# Editing a nanobody against a DUF3024 protein

The target was a DUF3024 domain-containing protein from Actinomycetes: MAAVSTPEIHVRRIASYCAGRVPNHLRDQVQVVHNVRGSAVTIIETRPPWDGSDGEWTRRPIAQLRYDRRRWRLWWPDRRNRWHAVDAPAAHSPDPLLEILDDPTRAPFW

The starting binder was a nanobody (VHH): QVQLVESGGGLVQPGRSLRLSCAASGYTISNYRVAWYRQAPGKQRELVASISQFGSLNYADSVKGRFTISRDNGKNTVYLQMNSLKPEDTAVYYCNVFYDDYWGQGTQVTVSS

Backbone model:
């Protein structure tokens, strides 16, 4: 509760993960971005309006990493976008949690 | 235009080795998680190995200890070293990145006495 900021180097790591998710030539069709709010970083899939308008892109939450007491924990959104903790140990950096997102033997987030 | 081209397949006897290459053009491969997949006749395509932009590795249980994925950023290429090959490794091997639903021709690996 005393610390509300996330380590900048860890947030850059999450940003790099997001940037490497979608090849550059597909970025007009889908992007993966991150949103930092307090001690939470949300990974979001975005797509342009399907009608081709210049309107707001859709946003689908994929996962959320929450930083507390120098540890990261992973959360997943149910179909109503309510957050639930993933059954995994807290980690000192985002990397072990990001690997869960890419592990085909765990519940798919994508 | 962006593409990944697979090469290095062939016909080999059980117990031998092959090294597959995934050469990229049109983008920088070290920015992405690149994965090797394989598809045997009549079966679904399955993930074999992947290497993340950070160098983190993932392997299917069936190939752990025998296959090694690696990346050479200077050649813009990802490799799959396949040791101790078995007949059940026979398949067409493909490389790809996430979200890209274009698949190249792949490279055939046949392990047979």
């Amino acid at each position: 509760m005393a610390a509300v900021s996330t380590p900048e180097i860890h947030v850059r790591r999450i940003a790099s993960y997001c940037a490497g998710r979608v090849p550059n030539h597909l970025r007009d069709q889908v992007q993966v971005v991150h949103n930092v709010r307090g001690s939470a970083v949300t990974i979001i899939e975005t797509r342009p309006p399907w009608d081709g308008s210049d309107g707001e892109w859709t946003r689908r939450p994929i996962a959320q990493l929450r930083y507390d007491r120098r540890r990261w924990r992973l959360w997943w959104p149910d179909r109503r976008n309510r957050w639930h903790a993933v059954d995994a140990p807290a980690a000192h950096s985002p990397d072990p949690l990001l690997e869960i997102l890419d592990d085909p033997t765990r519940a798919p987030f994508w | 235009q962006v593409q990944l081209v697979e090469s290095g397949g062939g016909l080999v006897q059980p117990g031998r080795s092959l090294r597959l290459s995934c050469a990229a053009s049109g983008y920088t491969i070290s920015n992405y998680r690149v994965a090797w997949y394989r598809q045997a006749p009549g079966k679904q395509r399955e993930l074999v190995a992947s290497i993340s932009q950070f160098g983190s590795l993932n392997y299917a249980d069936s190939v752990k200890g025998r296959f090694t994925i690696s990346r050479d950023n200077g050649k813009n290429t990802v490799y799959l070293q396949m040791n101790s090959l078995k007949p059940e490794d026979t398949a067409v091997y493909y490389c790809n990145v996430f979200y890209d639903d274009y698949w190249g021709q792949g490279t055939q690996v046949t392990v047979s006495s």

The target site included a helical stretch around Tyr17, Gly20 and Arg21, the adjoining segment from Val22 to Leu26, and Glu45 on a strand. It also took in an acidic patch of Glu99, Asp102 and Asp103, and a loop bearing Pro104 and Trp110.

Numbering is sequential along each chain and follows no antibody scheme. No experiments stand behind the structures or binding outcomes here; all are computed predictions. Each mutant was made from, and compared with, the best design so far, called the reference. Edited residues always belong to the binder.

## 1. Tyr32 to Arg, Val97 to Ile

With Tyr32 to Arg in CDR1 and Val97 to Ile in CDR3, computed binding went down. Tyr32 had rested against target Gly20, Val22 and Pro23 and hydrogen-bonded to the Asn24 backbone, while Val97 also met Pro23. The mutant could not be placed reliably, and neither edit can be blamed alone.

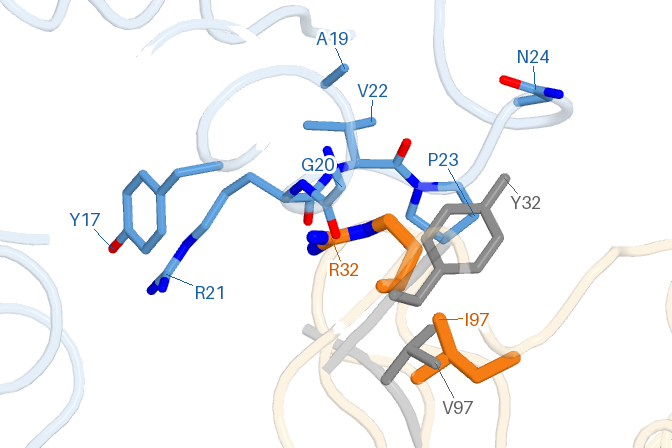
Tyr32 to Arg and Val97 to Ile overlaid on the earlier pose near target Gly20 to Asn24, with old side chains gray, new ones orange and target residues blue. The close-ups each come from a single predicted structure, whose polar contacts are dashed; the text follows the consensus of the predictions, so the two can differ.

## 2. Phe98 to Tyr

Phe98 to Tyr in CDR3 was predicted to bind better and became the reference. The ring kept its packing on target Arg21 and now reached Asp102 too. The added hydroxyl probably suited these charged surroundings while preserving the aromatic contact.

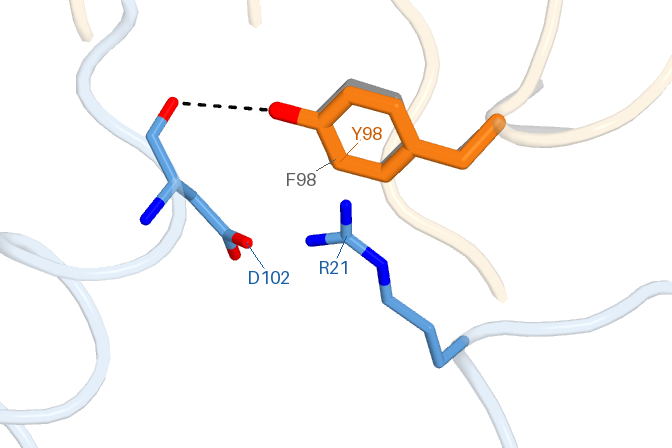
Phe98 to Tyr beside target Arg21 and Asp102.

## 3. Tyr32 to Lys, Ser52 to Leu

Tyr32 to Lys in CDR1, paired with Ser52 to Leu in CDR2, ranked far lower. No dependable pose emerged. Lysine removed the ring that had lain on target Gly20, Val22 and Pro23, while leucine put hydrophobic bulk where serine had grazed target Glu99. Either could have been costly.

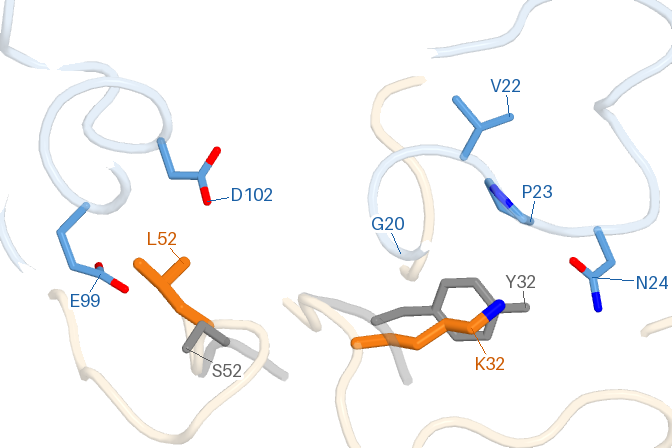
Tyr32 to Lys and Ser52 to Leu overlaid on the earlier pose, with target Gly20, Pro23 and Glu99.

## 4. Asn31 to His

Asn31 to His in CDR1 sharply decreased predicted affinity. Asn31 had only brushed target Gly20, and the mutant's placement was uncertain. So faint a contact does not explain so large a loss.

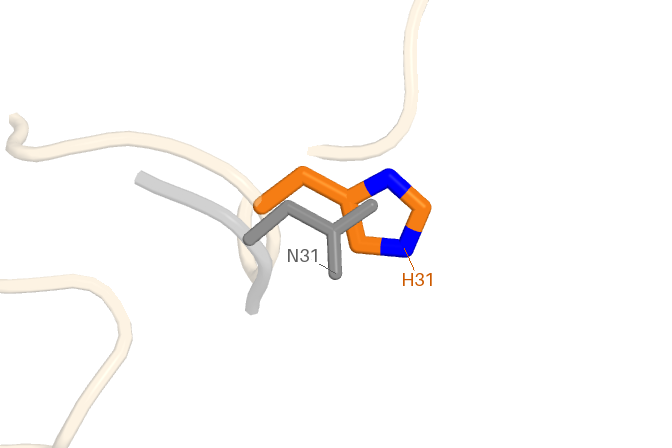
Asn31 to His, with no target residue near enough to draw.

## 5. Arg33 to Ala

Arg33 to Ala in CDR1 was strongly disfavored by the calculation. Arginine had formed salt bridges with target Glu99 and Asp102, whereas alanine merely skimmed Gly20. Binder Tyr98 also lost its contact with Asp102.

New packing of binder Tyr27 on target His25, and of binder Asn58 on target Asp103, did not compensate. This reference apparently relied on arginine to hold the acidic patch.

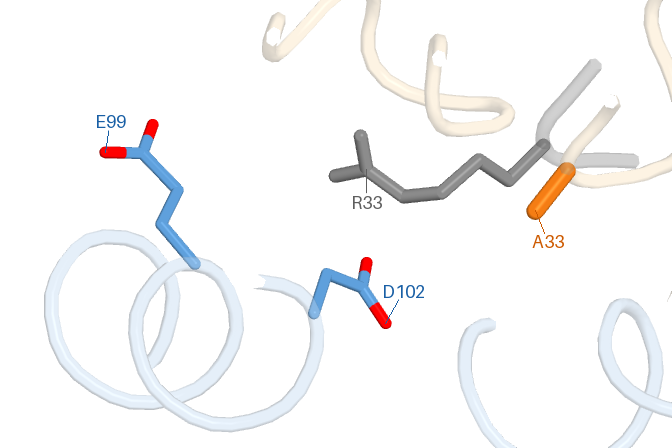
Arg33 to Ala with target Glu99 and Asp102.

## 6. Tyr99 to Met

After Tyr99 to Met in CDR3, computed binding went down steeply. Tyrosine had nestled among target Arg21, Val22, Val30 and Val32 and hydrogen-bonded to Glu45. The mutant had no trustworthy pose. Methionine is hydrophobic but lacks a flat ring and a hydroxyl, a combination that seems to suit this partly polar pocket.

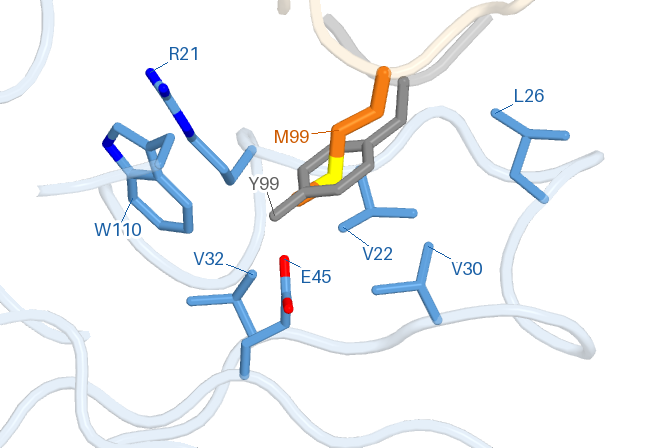
Tyr99 to Met among target Arg21, Val22, Val30, Val32, Glu45 and Trp110.

## 7. Gln53 to Phe, Phe54 to Val

The CDR2 pair Gln53 to Phe and Phe54 to Val was predicted to bind much worse. Phe54 had lain against target Arg13, Ser16 and Tyr17, while Gln53 made only glancing contacts. Valine may have been too short to cover that helix, but with paired edits and no reliable pose, the cause stayed open.

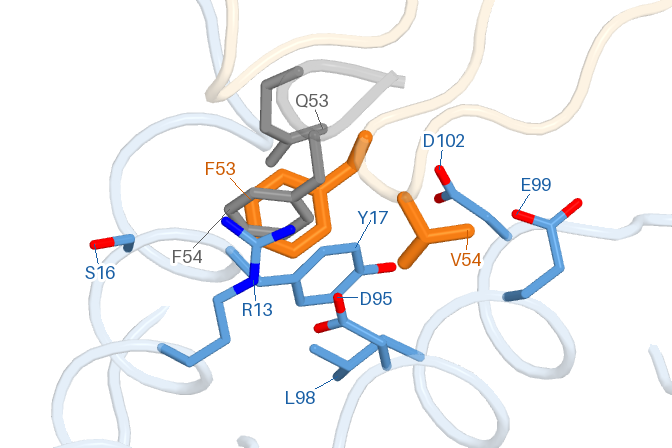
Gln53 to Phe and Phe54 to Val near target Arg13, Ser16, Tyr17 and Glu99.

## 8. Tyr27 to Phe

Tyr27 to Phe in CDR1 ranked far lower than the reference. The edit removed just a hydroxyl from a residue that scarcely reached target His25, yet the complex could no longer be modelled with confidence. The contacts offer no clear reason.

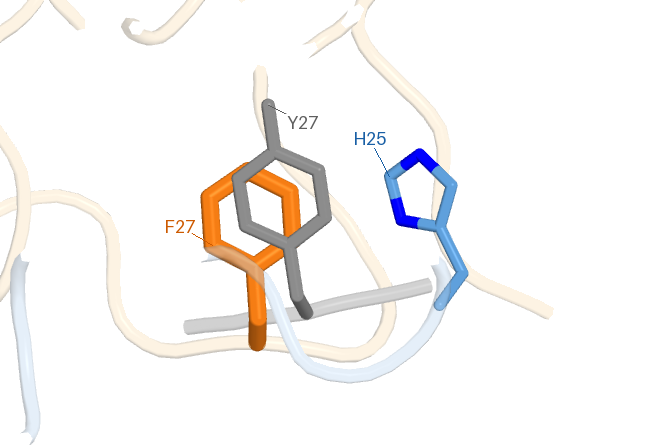
Tyr27 to Phe beside target His25.

## 9. Asp100 to Leu

Asp100 to Leu in CDR3 increased predicted affinity and was carried forward. Aspartate had hydrogen-bonded to target His25 and touched Leu26. Leucine instead settled on target Pro23, whose nonpolar ring is a natural partner for it.

The pose also shifted. Binder Asn31 gained packing and a backbone hydrogen bond at target Gly20. Binder Tyr32 gave up its packing on target Gly20, Val22 and Pro23 and bonded to the Arg21 backbone. The benefit may have come partly from this rearrangement.

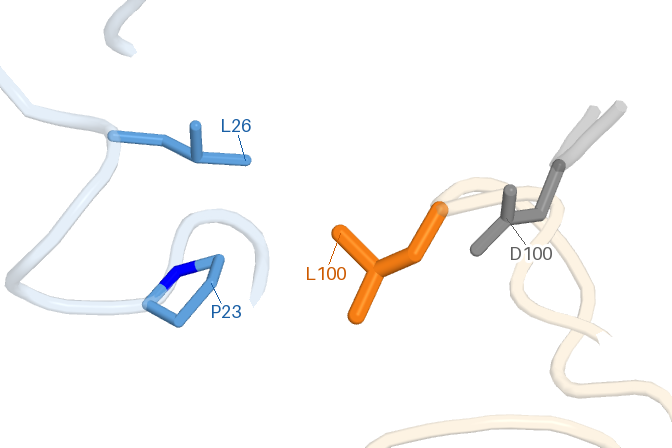
Asp100 to Leu with target Pro23 and Leu26, the old binder overlaid on the new pose.

## 10. Tyr32 to Phe

With Tyr32 to Phe in CDR1, computed binding went far down. Phenylalanine still leaned on target Arg21 but could not make tyrosine's hydrogen bond to that residue's backbone. Because only the hydroxyl was removed, the comparison suggests that this bond mattered greatly in the shifted pose.

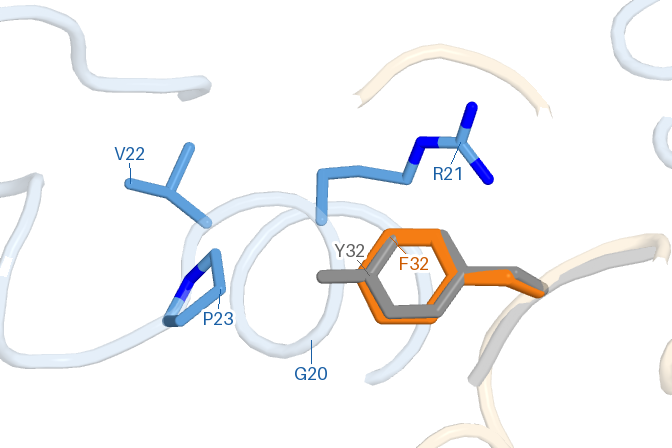
Tyr32 to Phe with target Gly20, Arg21, Val22 and Pro23.

## 11. Arg33 to Ala, Ser50 to Tyr

Arg33 to Ala in CDR1 with Ser50 to Tyr in CDR2 was favored by the calculation, and both edits were kept. Alanine lost the salt bridge to target Glu99 and arginine's bond to the Asp102 backbone, but still packed against Asp102. Ser50 had lacked a steady partner, whereas tyrosine hydrogen-bonded to target Asp103 and lay on Pro104. The backbone of binder Asn31 also gained a bond to target Arg21.

The same alanine had been costly in mutant 5. Tyrosine's new hold may have made arginine dispensable, although the pose had also changed in between.

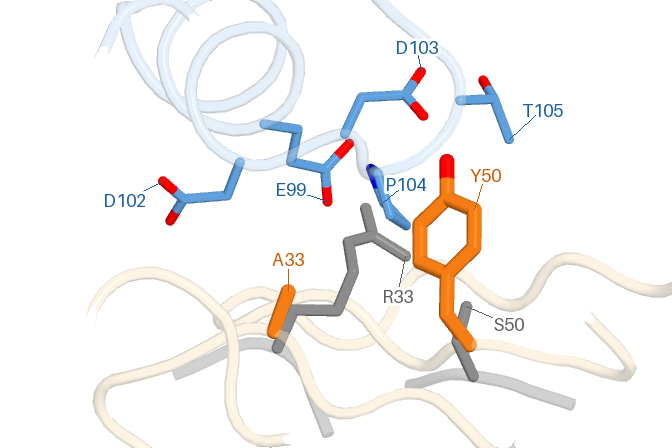
Arg33 to Ala and Ser50 to Tyr near target Glu99, Asp102, Asp103 and Pro104.

## 12. Leu57 to Thr, Asn58 to Tyr

Leu57 to Thr and Asn58 to Tyr in CDR2 left predicted affinity about the same, so the reference stood. Position 57 made no steady contact in either form. Tyr58 newly reached target Thr105, and binder Tyr50 added packing on target Asp103, but the extra contact brought no evident advantage.

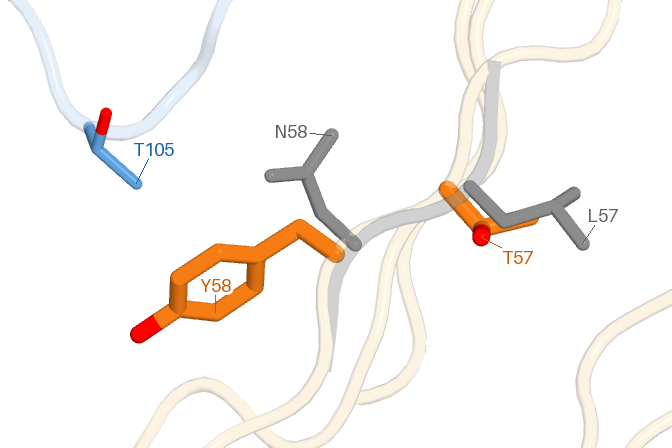
Leu57 to Thr and Asn58 to Tyr with target Thr105.

## 13. Tyr99 to Leu

Tyr99 to Leu in CDR3 was predicted to bind far worse. In this reference, tyrosine sat against target Arg21 and Trp110 and still bonded to Glu45. Leucine, like methionine, yielded no convincing pose, again suggesting that hydrophobicity alone was insufficient. Neither mutant separated the value of the ring from that of its hydroxyl.

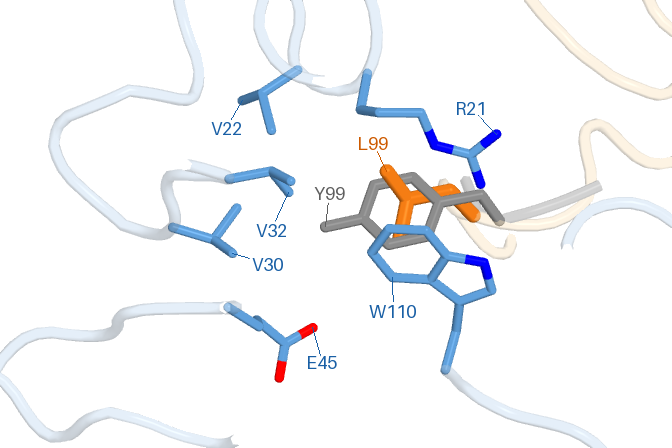
Tyr99 to Leu among target Arg21, Glu45 and Trp110.

## 14. Tyr50 to Ser, Tyr98 to Phe

Tyr50 to Ser in CDR2 and Tyr98 to Phe in CDR3, both returns to starting residues, together ranked lower. Serine lost the hydrogen bond to target Asp103 and hardly reached Pro104, while Phe98 retained the packing on target Asp102. The contacts point toward position 50, though the paired edits leave that unproven.

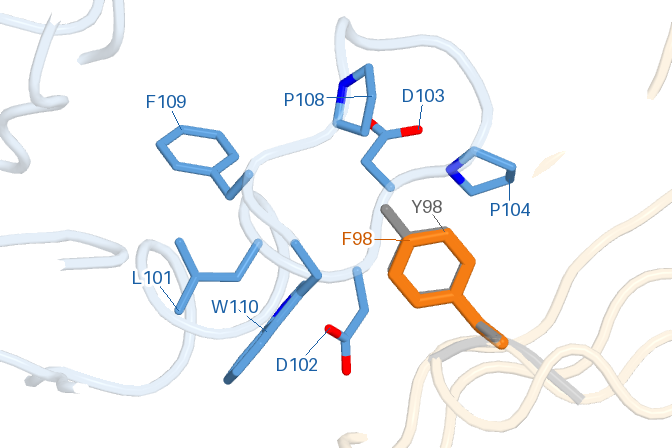
Tyr98 to Phe near target Asp102, Pro104 and Trp110.

## 15. Asn31 to His

Asn31 to His in CDR1, made on the current reference, left computed binding essentially level. Histidine reproduced asparagine's packing and hydrogen bond at target Gly20, and its backbone still bonded to target Arg21. The contrast with mutant 4 suggests that tolerance here depended on the pose and the surrounding sequence. Asn31 was retained.

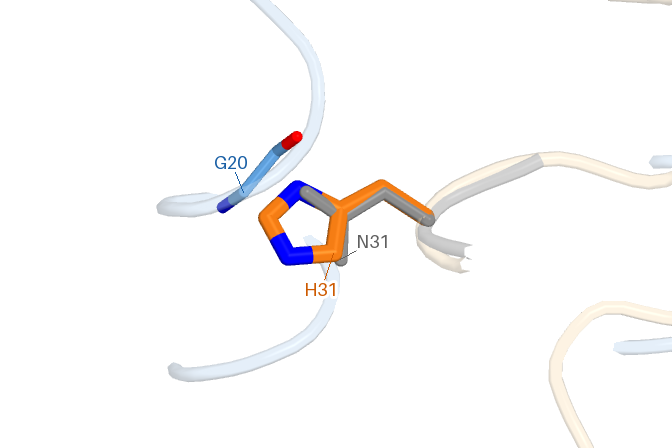
Asn31 to His beside target Gly20.

## 16. Tyr50 to Trp, Ser52 to Gly

With Tyr50 to Trp and Ser52 to Gly in CDR2, computed binding went up, giving a new reference. Tryptophan lost the hydrogen bond to target Asp103 but spread over both Asp103 and Pro104. Glycine gave up serine's bond to target Glu99, while the backbones of binder Gln53, Phe54 and Gly55 all gained bonds to that glutamate.

Removing the side chain plausibly let the loop close around the carboxylate, a group that backbone amides hold well. Binder Asn31 and Phe54 lost packing on target Gly20 and Arg13, respectively. Neither edit was tested alone, so the credit belongs to the pair.

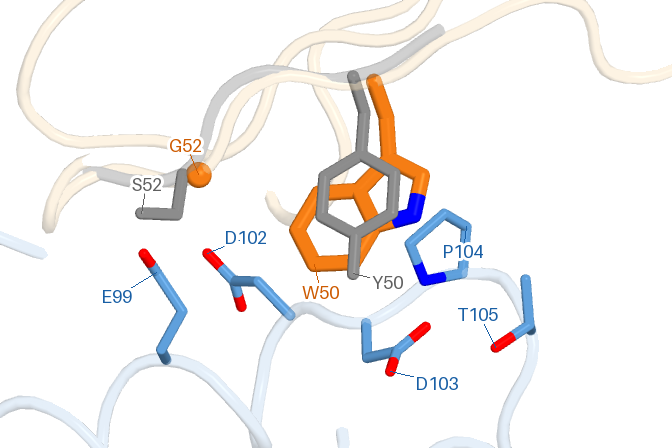
Tyr50 to Trp and Ser52 to Gly with target Glu99, Asp103 and Pro104.

## 17. Gly52 to His

Gly52 to His in CDR2 decreased predicted affinity. Unlike glycine, histidine packed against target Glu99 and Asp102 and hydrogen-bonded to the latter. Other contacts appeared too, including a bond from binder Trp50 to the Asp102 backbone.

However, binder Asn31 lost its backbone bond to target Arg21, and binder Ala33 and Gln53 lost packing on target Asp102 and Tyr17, respectively. Bulk at position 52 may have unsettled the wider fit.

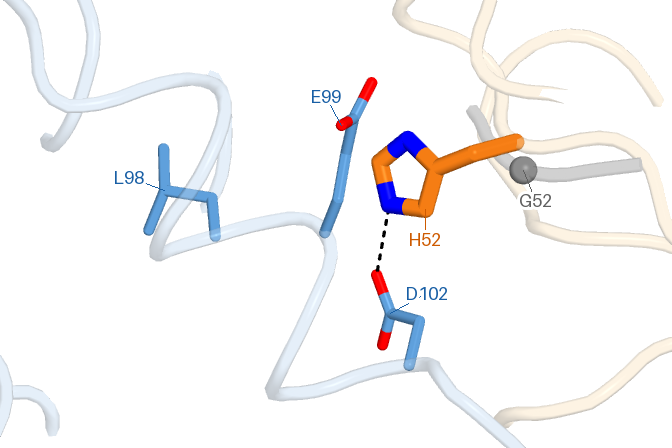
Gly52 to His near target Leu98, Glu99 and Asp102.

## 18. Ser56 to Arg

Ser56 to Arg in CDR2 ranked about even with the reference and was not kept. Arginine preserved the packing and backbone bond to target Glu99, but exchanged serine's side-chain bond for a salt bridge with target Asp103. Binder Phe54 regained contact with target Arg13. The gains and the loss may have roughly cancelled.

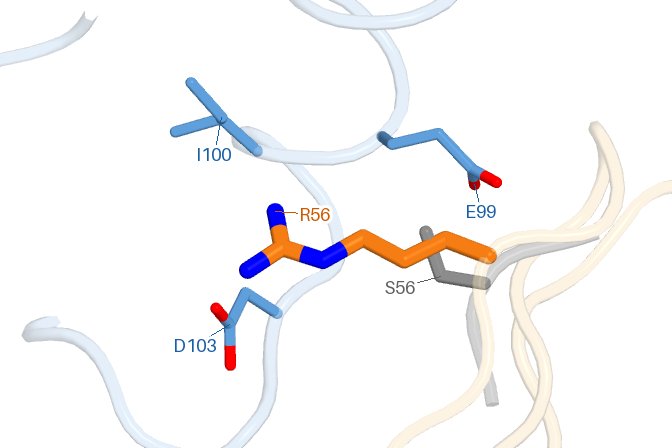
Ser56 to Arg with target Glu99, Ile100 and Asp103.

## The best design

Mutant 16 was the best design overall: QVQLVESGGGLVQPGRSLRLSCAASGYTISNYAVAWYRQAPGKQRELVAWIGQFGSLNYADSVKGRFTISRDNGKNTVYLQMNSLKPEDTAVYYCNVYYLDYWGQGTQVTVSS

It carried Arg33 to Ala, Ser50 to Trp, Ser52 to Gly, Phe98 to Tyr and Asp100 to Leu. It was predicted to bind far better than the starting nanobody, and its interface was modelled with confidence.

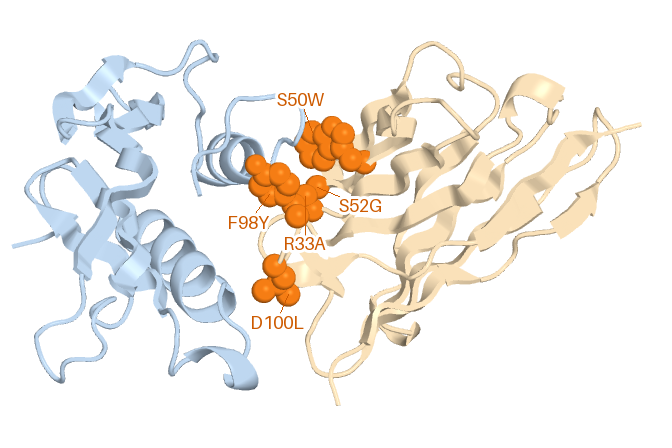
The final complex, with the target pale blue, the binder pale orange and side chains that differ from the start as orange spheres.

## What this target wants from a binder

Around target Arg21, the predictions favor tyrosines at binder positions 32 and 99, each combining ring packing with a hydrogen bond, to the target's Arg21 backbone and Glu45 respectively. They also favor nonpolar leucine at binder position 100 against target Pro23, and tyrosine at 98 beside target Asp102.

At the acidic patch, they favor a close fit, which need not involve positive charge. The preferred binder combination has a large aromatic at 50 over target Pro104, alanine at 33 and glycine at 52, with the backbone of residues 53 to 56 holding target Glu99. Binder Phe54 adds aromatic packing on target Tyr17 and Leu98.

The predictions argue against aliphatic replacements for binder Tyr99, removing the hydroxyl of Tyr32 or Tyr27, and adding bulk at 52. Removing Arg33 was favored only after the pose had shifted and alongside an aromatic at 50, so an edit is best judged in the design that will carry it.